Design review of an antibody Fv against archaeal adenosylmethionine decarboxylase

The target is an archaeal adenosylmethionine decarboxylase: MNGQHFILDAVCGTEERAKLDDEKLMQKVLSELPDVIKMNKLAAPFIVRGAEHNPGLTGVAIIETSNIVLHTFTETGKFSLDIFSVRQIDEEKVLEYMREKFNFKILRRNMFERL

The starting Fv, numbered sequentially along each chain: VH: QVQLVQSGAEVKKPGASVKVSCKASGYTLTDYLLSWVRQAPGQGLEWMGVIIGADYTFYAQKLQGRVTMTTDTSTSTAYMELRSLRSDDTAVYYCARDDGLSFAVWGQGTTVTVSS VL: DIQMTQSPSSLSASVGDRVTITCRASEDISNYLSWYQQKPGKAPKLLIYAASKLQTGVPSRFSGSGSGTDFTLTISSLQPEDFATYYCQQSYSLDTFGQGTKLEIK

Here is the predicted structure of the unmutated complex.
Amino acid sequence: MNGQHFILDAVCGTEERAKLDDEKLMQKVLSELPDVIKMNKLAAPFIVRGAEHNPGLTGVAIIETSNIVLHTFTETGKFSLDIFSVRQIDEEKVLEYMREKFNFKILRRNMFERL
Amino acid sequence: QVQLVQSGAEVKKPGASVKVSCKASGYTLTDYLLSWVRQAPGQGLEWMGVIIGADYTFYAQKLQGRVTMTTDTSTSTAYMELRSLRSDDTAVYYCARDDGLSFAVWGQGTTVTVSS
Amino acid sequence: DIQMTQSPSSLSASVGDRVTITCRASEDISNYLSWYQQKPGKAPKLLIYAASKLQTGVPSRFSGSGSGTDFTLTISSLQPEDFATYYCQQSYSLDTFGQGTKLEIK
């Protein structure tokens, strides 16, 4: 039984850009996404603010044998979501969850087998 | 008000290139996405690609390798260049301001005719 | 790519009729659907965004409904100026348009 890696590159609508800089929202997303993919959290999400010349947030959810990474790029409205799991990832549920939090256009998405 | 004004009509031979301009006024060009859409005579609308910010581009697969979309922020102008023209590239070419959901502001269109 | 299929390809109707145009997506696009009107020689005009929200300045006889894969544009009482071609567009991922529905007034 193989794990998976889900990659989502997206751009938020113009009115949504402020959400990409909202540390509390990123905390909520990274705290809740492990439940969506049915994985146990090992720690609170770790979130850092990017350099002044590259504004945005980077957050990591550390989960049992897996991880979730979310990068936001506030000047362009883009974000990248990476989910590595040792289990199968329900892509539809992940997208449904992200659509509850953000309005966005998918630029690229891929699902790869891992391990 | 918010406006997109495109360059004038072009007549080209097969194998040539065309570069259409789209000048934005009433807003900062890079604050929105900008999409390009074309329409062949008697046909529907075909999305060609999008530029996000100054230089992030995504193109329709059919056009990958033949199209380049750029901006010049100093003149508030976007450009779409289509190379290796064929007769079936004859169309009206539109730029449209893209807020990620819909296209509320369109240029007036640029007719490009490709004929021998 | 997400394919958008409109029905019908064309229709004729009389002034005052209720007109319905449908759009089907090849996959679930939530409410990321817009409707456009295009008259000959003109750029498209946005009518409806987010499946059901009326664009500013668009007459209230236009309405949109649906979510997921099936969407409908309704004109509740057709007017002579509504003679046009109508397009749906998904913005869930990289944009695609339906093939268009030509509305002719009898």

Every structure and outcome here is a computed prediction, and none comes from an experiment.

Round 1. Heavy-chain Y56->F / light-chain D95->Y changes a tyrosine resting against target K78 and an aspartate paired with target K105. Set against the starting design, the variant shows far inferior predicted binding and is dropped. It has no reliable pose. Losing the salt bridge may hurt, but the two substitutions cannot be separated.

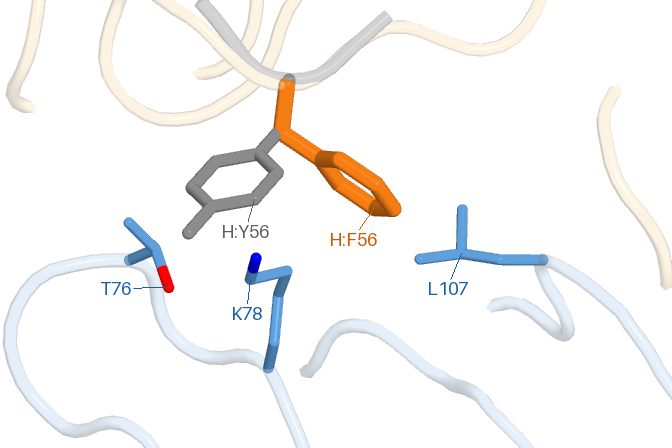
Heavy-chain Y56->F, laid onto the earlier pose near target T76, K78 and L107, with the old side chain gray, the new one orange and target residues blue. Dashes in these pictures mark polar contacts in a single prediction; a bond that most other predictions lack is treated as absent in the text.

Round 2. Heavy-chain I52->F replaces a CDR-H2 side chain nestled against target V11, K78 and L107. Versus the starting design, the variant is predicted to bind far more weakly, so isoleucine stays. No dependable complex emerges, perhaps because a rigid ring cannot fit where the smaller, branched side chain sits.

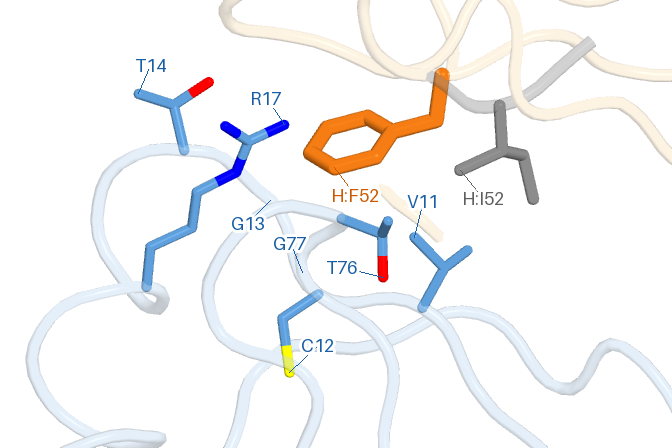
Heavy-chain I52->F, with target V11, G13, T14 and T76.

Round 3. Light-chain Y32->F / S91->D alters two loops. Y32 lies against target R99 and N103 and hydrogen-bonds to N103 and the F104 backbone, while S91 grazes target F104 and K105. Predicted affinity decreases sharply, and neither substitution is kept. The pose is uncertain, but removing a bonding hydroxyl or partly burying a charge could each be costly.

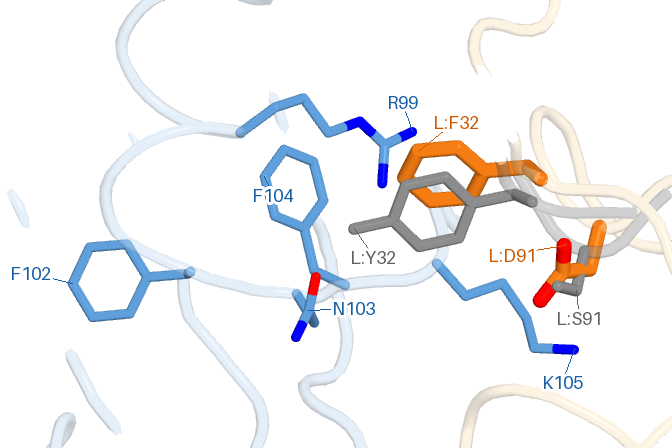
Light-chain Y32->F / S91->D, laid onto the earlier pose near target R99, N103, F104 and K105.

Round 4. Heavy-chain D99->A / light-chain L94->Y changes residues that form backbone hydrogen bonds with target T14 and I106, respectively. L94 also leans on target L107. The modelled interaction suffers greatly, and the starting design stands. With no trustworthy pose, crowding by the tyrosine is only a guess.

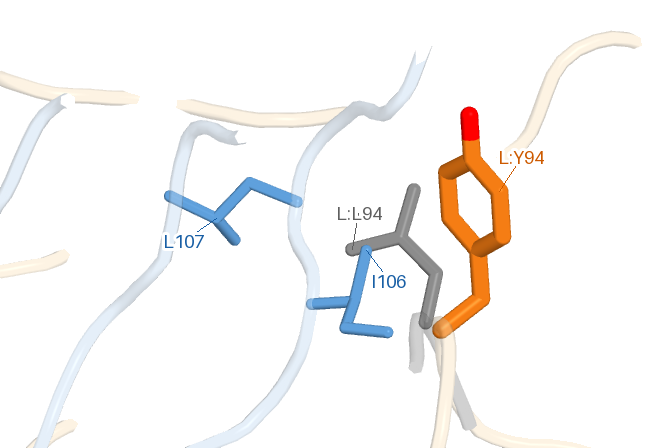
Light-chain L94->Y, with target I106 and L107.

Round 5. Heavy-chain F58->Y adds a hydroxyl to a CDR-H2 ring lying against target L107 and R108. Its computed binding is superior to that of the starting design, making it the best design so far. The tyrosine keeps L107 and trades the R108 contact for a hydrogen bond to target K78. The heavy-chain D99 backbone also gains a bond to target T14. These changes may help jointly, without any one being essential.

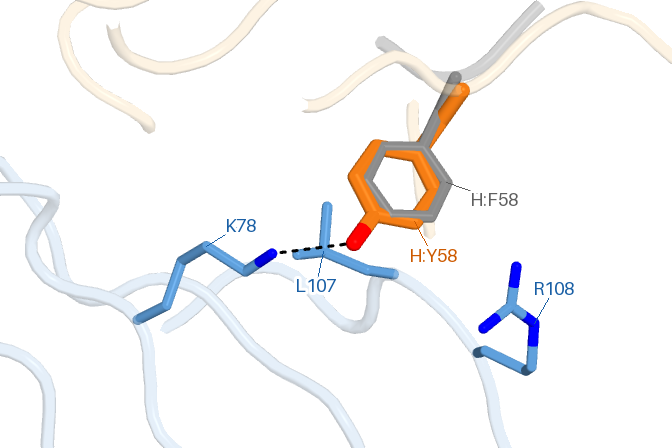
Heavy-chain F58->Y, with target K78, L107 and R108.

Round 6. Heavy-chain L33->D puts a charge where CDR-H1 meets target V11. Versus the best design so far, the variant is predicted to bind much more weakly and is discarded. The aspartate meets target G13 and hydrogen-bonds to T14 in a shifted pose, while heavy-chain D31, Y32 and I52 lose contacts with target R17, T14 and K78, respectively. Leucine's nonpolar contact probably helps hold the heavy chain in register.

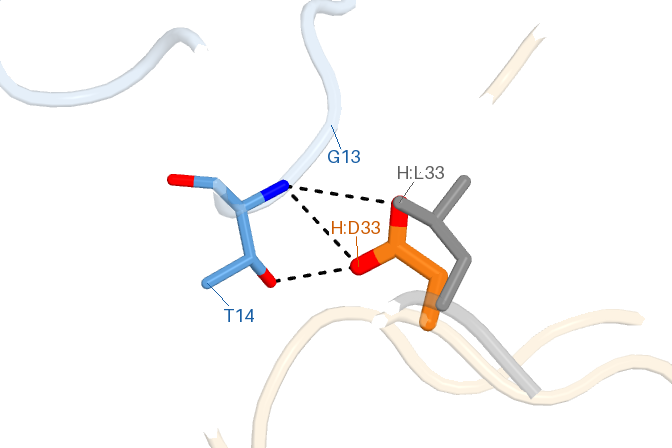
Heavy-chain L33->D, with the old binder laid onto the new pose near target G13 and T14.

Round 7. Heavy-chain Y56->W / Y58->F enlarges a ring touching target T76 and K78 and removes the neighbouring hydroxyl bonded to K78. Affinity is expected to decrease steeply, so both tyrosines stay. Tryptophan reaches target F73 and K78, and phenylalanine keeps target L107, but heavy-chain I52 loses K78. Added bulk, the missing hydrogen bond or both may be responsible.

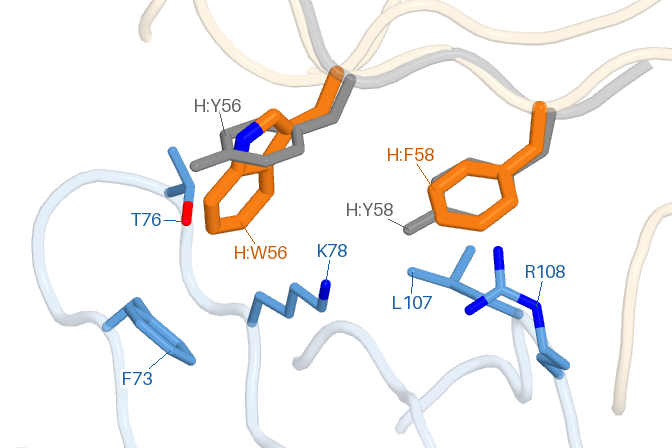
Heavy-chain Y56->W / Y58->F, with target F73, T76, K78 and L107.

Round 8. Light-chain E27->D / Y92->T shortens an acid paired with target R109 and removes a ring lying on target R99 and I106. The predicted interaction suffers badly, and the pair is dropped. Aspartate has no steady contact, and threonine keeps the backbone hydrogen bonds but loses the packing against I106. Both side chains may be too short, though their shares of the loss are unknown.

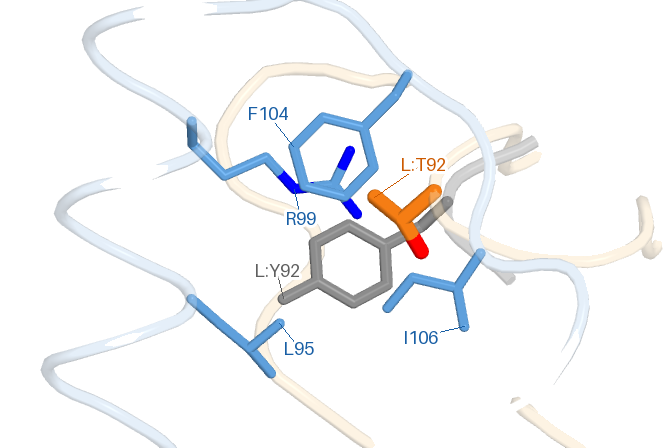
Light-chain Y92->T, with target L95, R99, F104 and I106.

Round 9. Heavy-chain D99->T changes a CDR-H3 residue that holds target T14 through its backbone. Set against the best design so far, its predicted binding is indistinguishable, and aspartate stays. Threonine preserves the bond between the backbones, which may explain the tolerance. Target K105 loses its salt bridge to heavy-chain D98 but gains a bond to the heavy-chain G100 backbone.

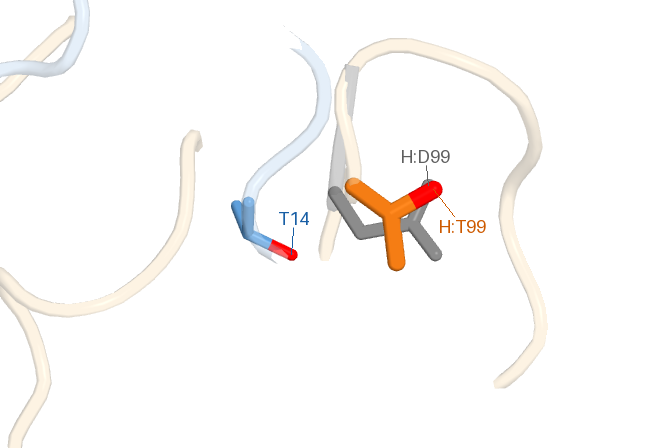
Heavy-chain D99->T, with target T14.

Round 10. Heavy-chain G100->A / light-chain S93->A changes residues that only brush target K105 and I106, respectively. Versus the best design so far, the variant is predicted to bind tighter, and both substitutions carry forward. Heavy-chain A100 lightly touches target V11, C12, G13 and K105, light-chain A93 remains marginal, and heavy-chain D99 loses its bonds to target T14. These contacts do not explain the gain, though replacing glycine might steady the loop.

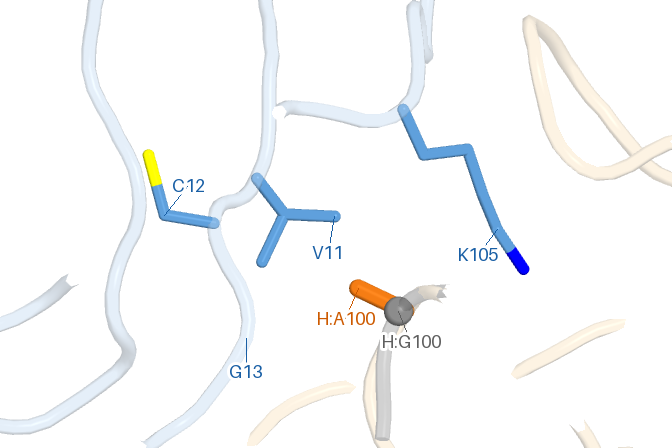
Heavy-chain G100->A, with target V11, C12, G13 and K105.

Round 11. Heavy-chain D99->A / light-chain S91->H replaces an aspartate now just skimming target G13 and T14 and a serine grazing target F104 and K105. Affinity is expected to stay put, and neither is adopted. Alanine bonds to T14 through its backbone, histidine makes little contact, and light-chain Y32 loses its bond to target F104. Gains and losses may cancel.

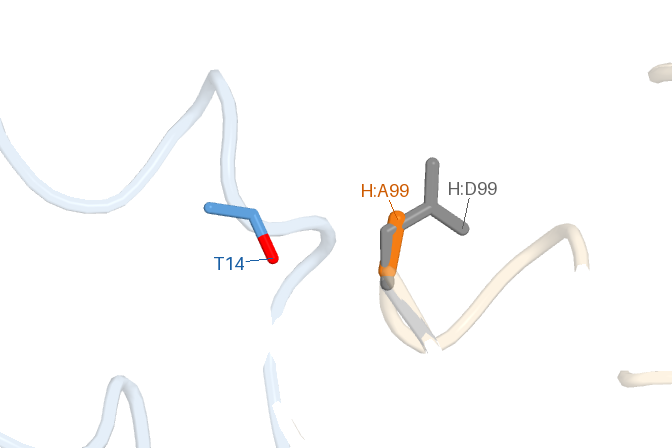
Heavy-chain D99->A, with target T14.

Round 12. Heavy-chain G53->L / D98->W enlarges a glycine faintly touching target T76 and an aspartate paired with target K105. The computed interaction suffers heavily, and both substitutions are dropped. Leucine meets T76 and tryptophan meets target C12 and K105, while heavy-chain I52 loses target K78. Since the same salt bridge disappears without a net cost in round 9, added bulk or lost glycine flexibility may matter too.

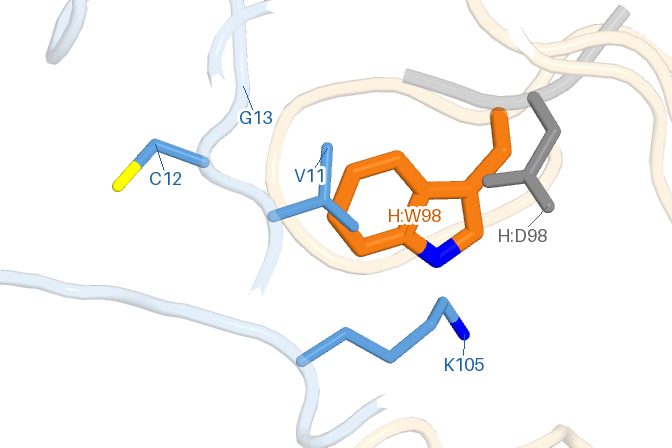
Heavy-chain D98->W, with target V11, C12, G13 and K105.

Round 13. Heavy-chain Y58->S removes the tyrosine that bonds to target K78 and covers target L107. Set against the best design so far, the variant shows much the same modelled binding, so tyrosine stays. Serine makes no lasting contact, but heavy-chain Y56 takes up L107 and heavy-chain A100 settles against target V11. These contacts plausibly compensate.

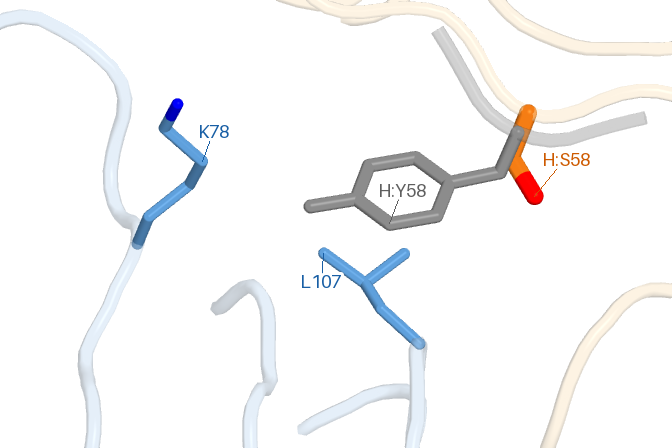
Heavy-chain Y58->S, with target K78 and L107.

Round 14. Heavy-chain Y56->D / S102->V replaces a ring resting on target K78 and a CDR-H3 serine with no stable target contact. The variant is predicted to bind tighter than the best design so far and takes its place. Aspartate forms a salt bridge with K78, while valine stays off the target. Heavy-chain I52 gains target T76, and heavy-chain D99 gains contacts with target G13 and the T14 backbone. Charge pairing is a plausible reason, but valine could contribute by reshaping its loop.

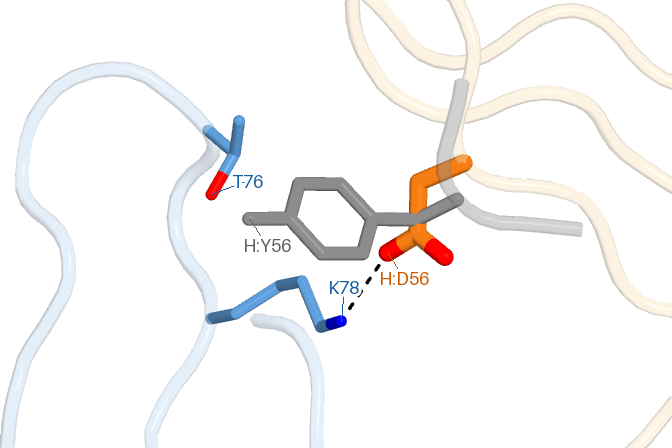
Heavy-chain Y56->D, with target T76 and K78.

Round 15. Heavy-chain D31->Q changes a CDR-H1 residue whose backbone bonds to target R17. Predicted affinity stays about level, and the substitution is not kept. Glutamine makes the same backbone bond, so the side chain probably matters little. Contacts in CDR-H3 rearrange, and heavy-chain D98 loses its salt bridge to target K105.

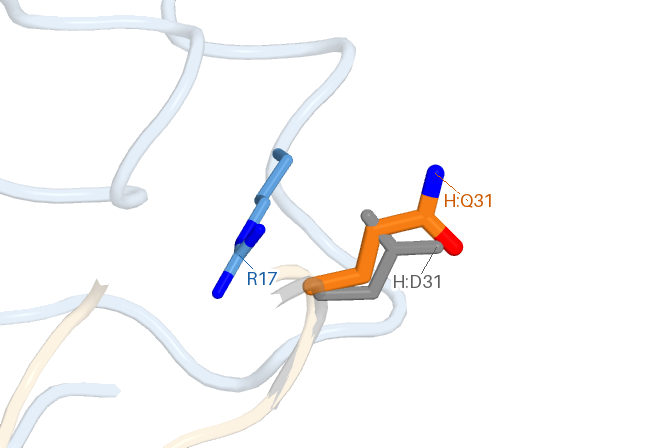
Heavy-chain D31->Q, with target R17.

Round 16. Heavy-chain Y58->F restores the starting residue where tyrosine bonds to target K78 and touches target L107. The modelled interaction is essentially unaffected, and tyrosine is retained. Phenylalanine lies against target L107 and R108. With heavy-chain D56 now pairing with K78, the hydroxyl may be redundant.

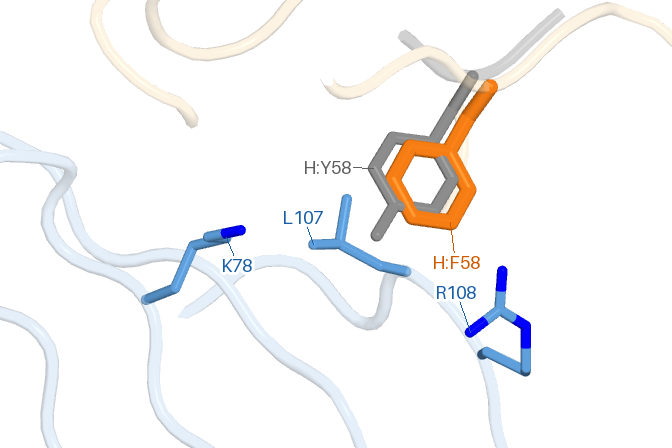
Heavy-chain Y58->F, with target K78, L107 and R108.

Round 17. Heavy-chain D99->V replaces an aspartate that now sits against target G13 and T14 and hydrogen-bonds to both the backbone and side chain of T14. Set against the best design so far, its predicted binding is inferior, and it is dropped. Valine has no steady contact, and heavy-chain A100 loses its contacts with target V11, C12 and K105. This position probably tolerates less change once its side chain is engaged, unlike in rounds 9 and 11.

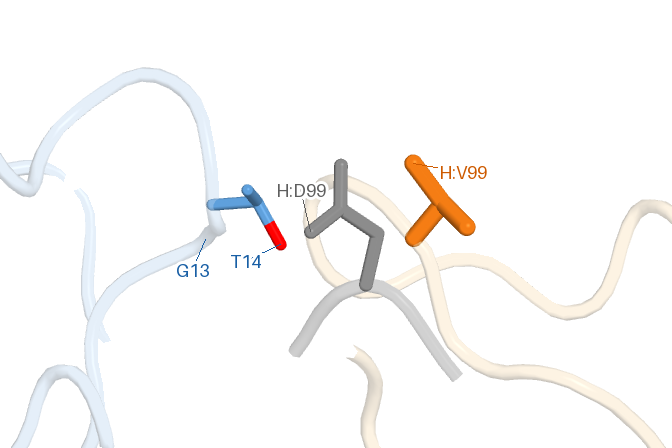
Heavy-chain D99->V, with target G13 and T14.

The best design overall comes from round 14 and carries heavy-chain Y56->D / F58->Y / G100->A / S102->V and light-chain S93->A. It has a confidently modelled interface and is predicted to bind far better than the starting design.

Its sequence: VH: QVQLVQSGAEVKKPGASVKVSCKASGYTLTDYLLSWVRQAPGQGLEWMGVIIGADDTYYAQKLQGRVTMTTDTSTSTAYMELRSLRSDDTAVYYCARDDALVFAVWGQGTTVTVSS VL: DIQMTQSPSSLSASVGDRVTITCRASEDISNYLSWYQQKPGKAPKLLIYAASKLQTGVPSRFSGSGSGTDFTLTISSLQPEDFATYYCQQSYALDTFGQGTKLEIK

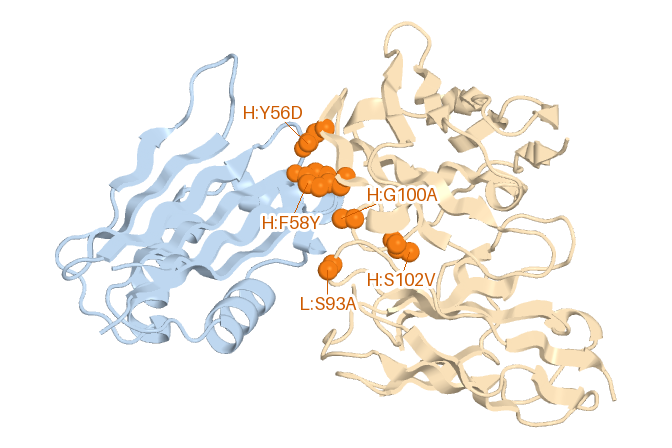
The whole final complex, with the target pale blue, the binder pale orange and the side chains that differ from the start as orange spheres.

The predictions favor acidic side chains facing this target's basic residues, around a closely fitted nonpolar centre. Heavy-chain D56 pairs with target K78, light-chain E27 with target R109, and heavy-chain D98 and light-chain D95 with target K105, although the D98 bridge appears dispensable. Target V11 and L107 suit aliphatic side chains, supplied by heavy-chain L33 and I52 and light-chain L94. Heavy-chain position 58 accepts tyrosine or phenylalanine alongside D56, and serine when Y56 covers target L107.

In the heavy-chain CDR-H3 loop, the favored design has aspartate at 99 to bond with target T14 and a small alanine at 100. In the light chain, it keeps Y32 and Y92 against target R99, and the backbone bonds from positions 92 and 94 to target I106. The evidence for D56, A100 and all the light-chain positions comes only from paired substitutions.

The predictions argue against aspartate at heavy-chain 33, phenylalanine at 52 and valine in place of an engaged D99. Less certainly, because they are tested in pairs, they disfavor added bulk at heavy-chain 53, 56 and 98 or light-chain 94, shorter side chains at light-chain 27 and 92, and removal of the light-chain Y32 hydroxyl or D95 charge.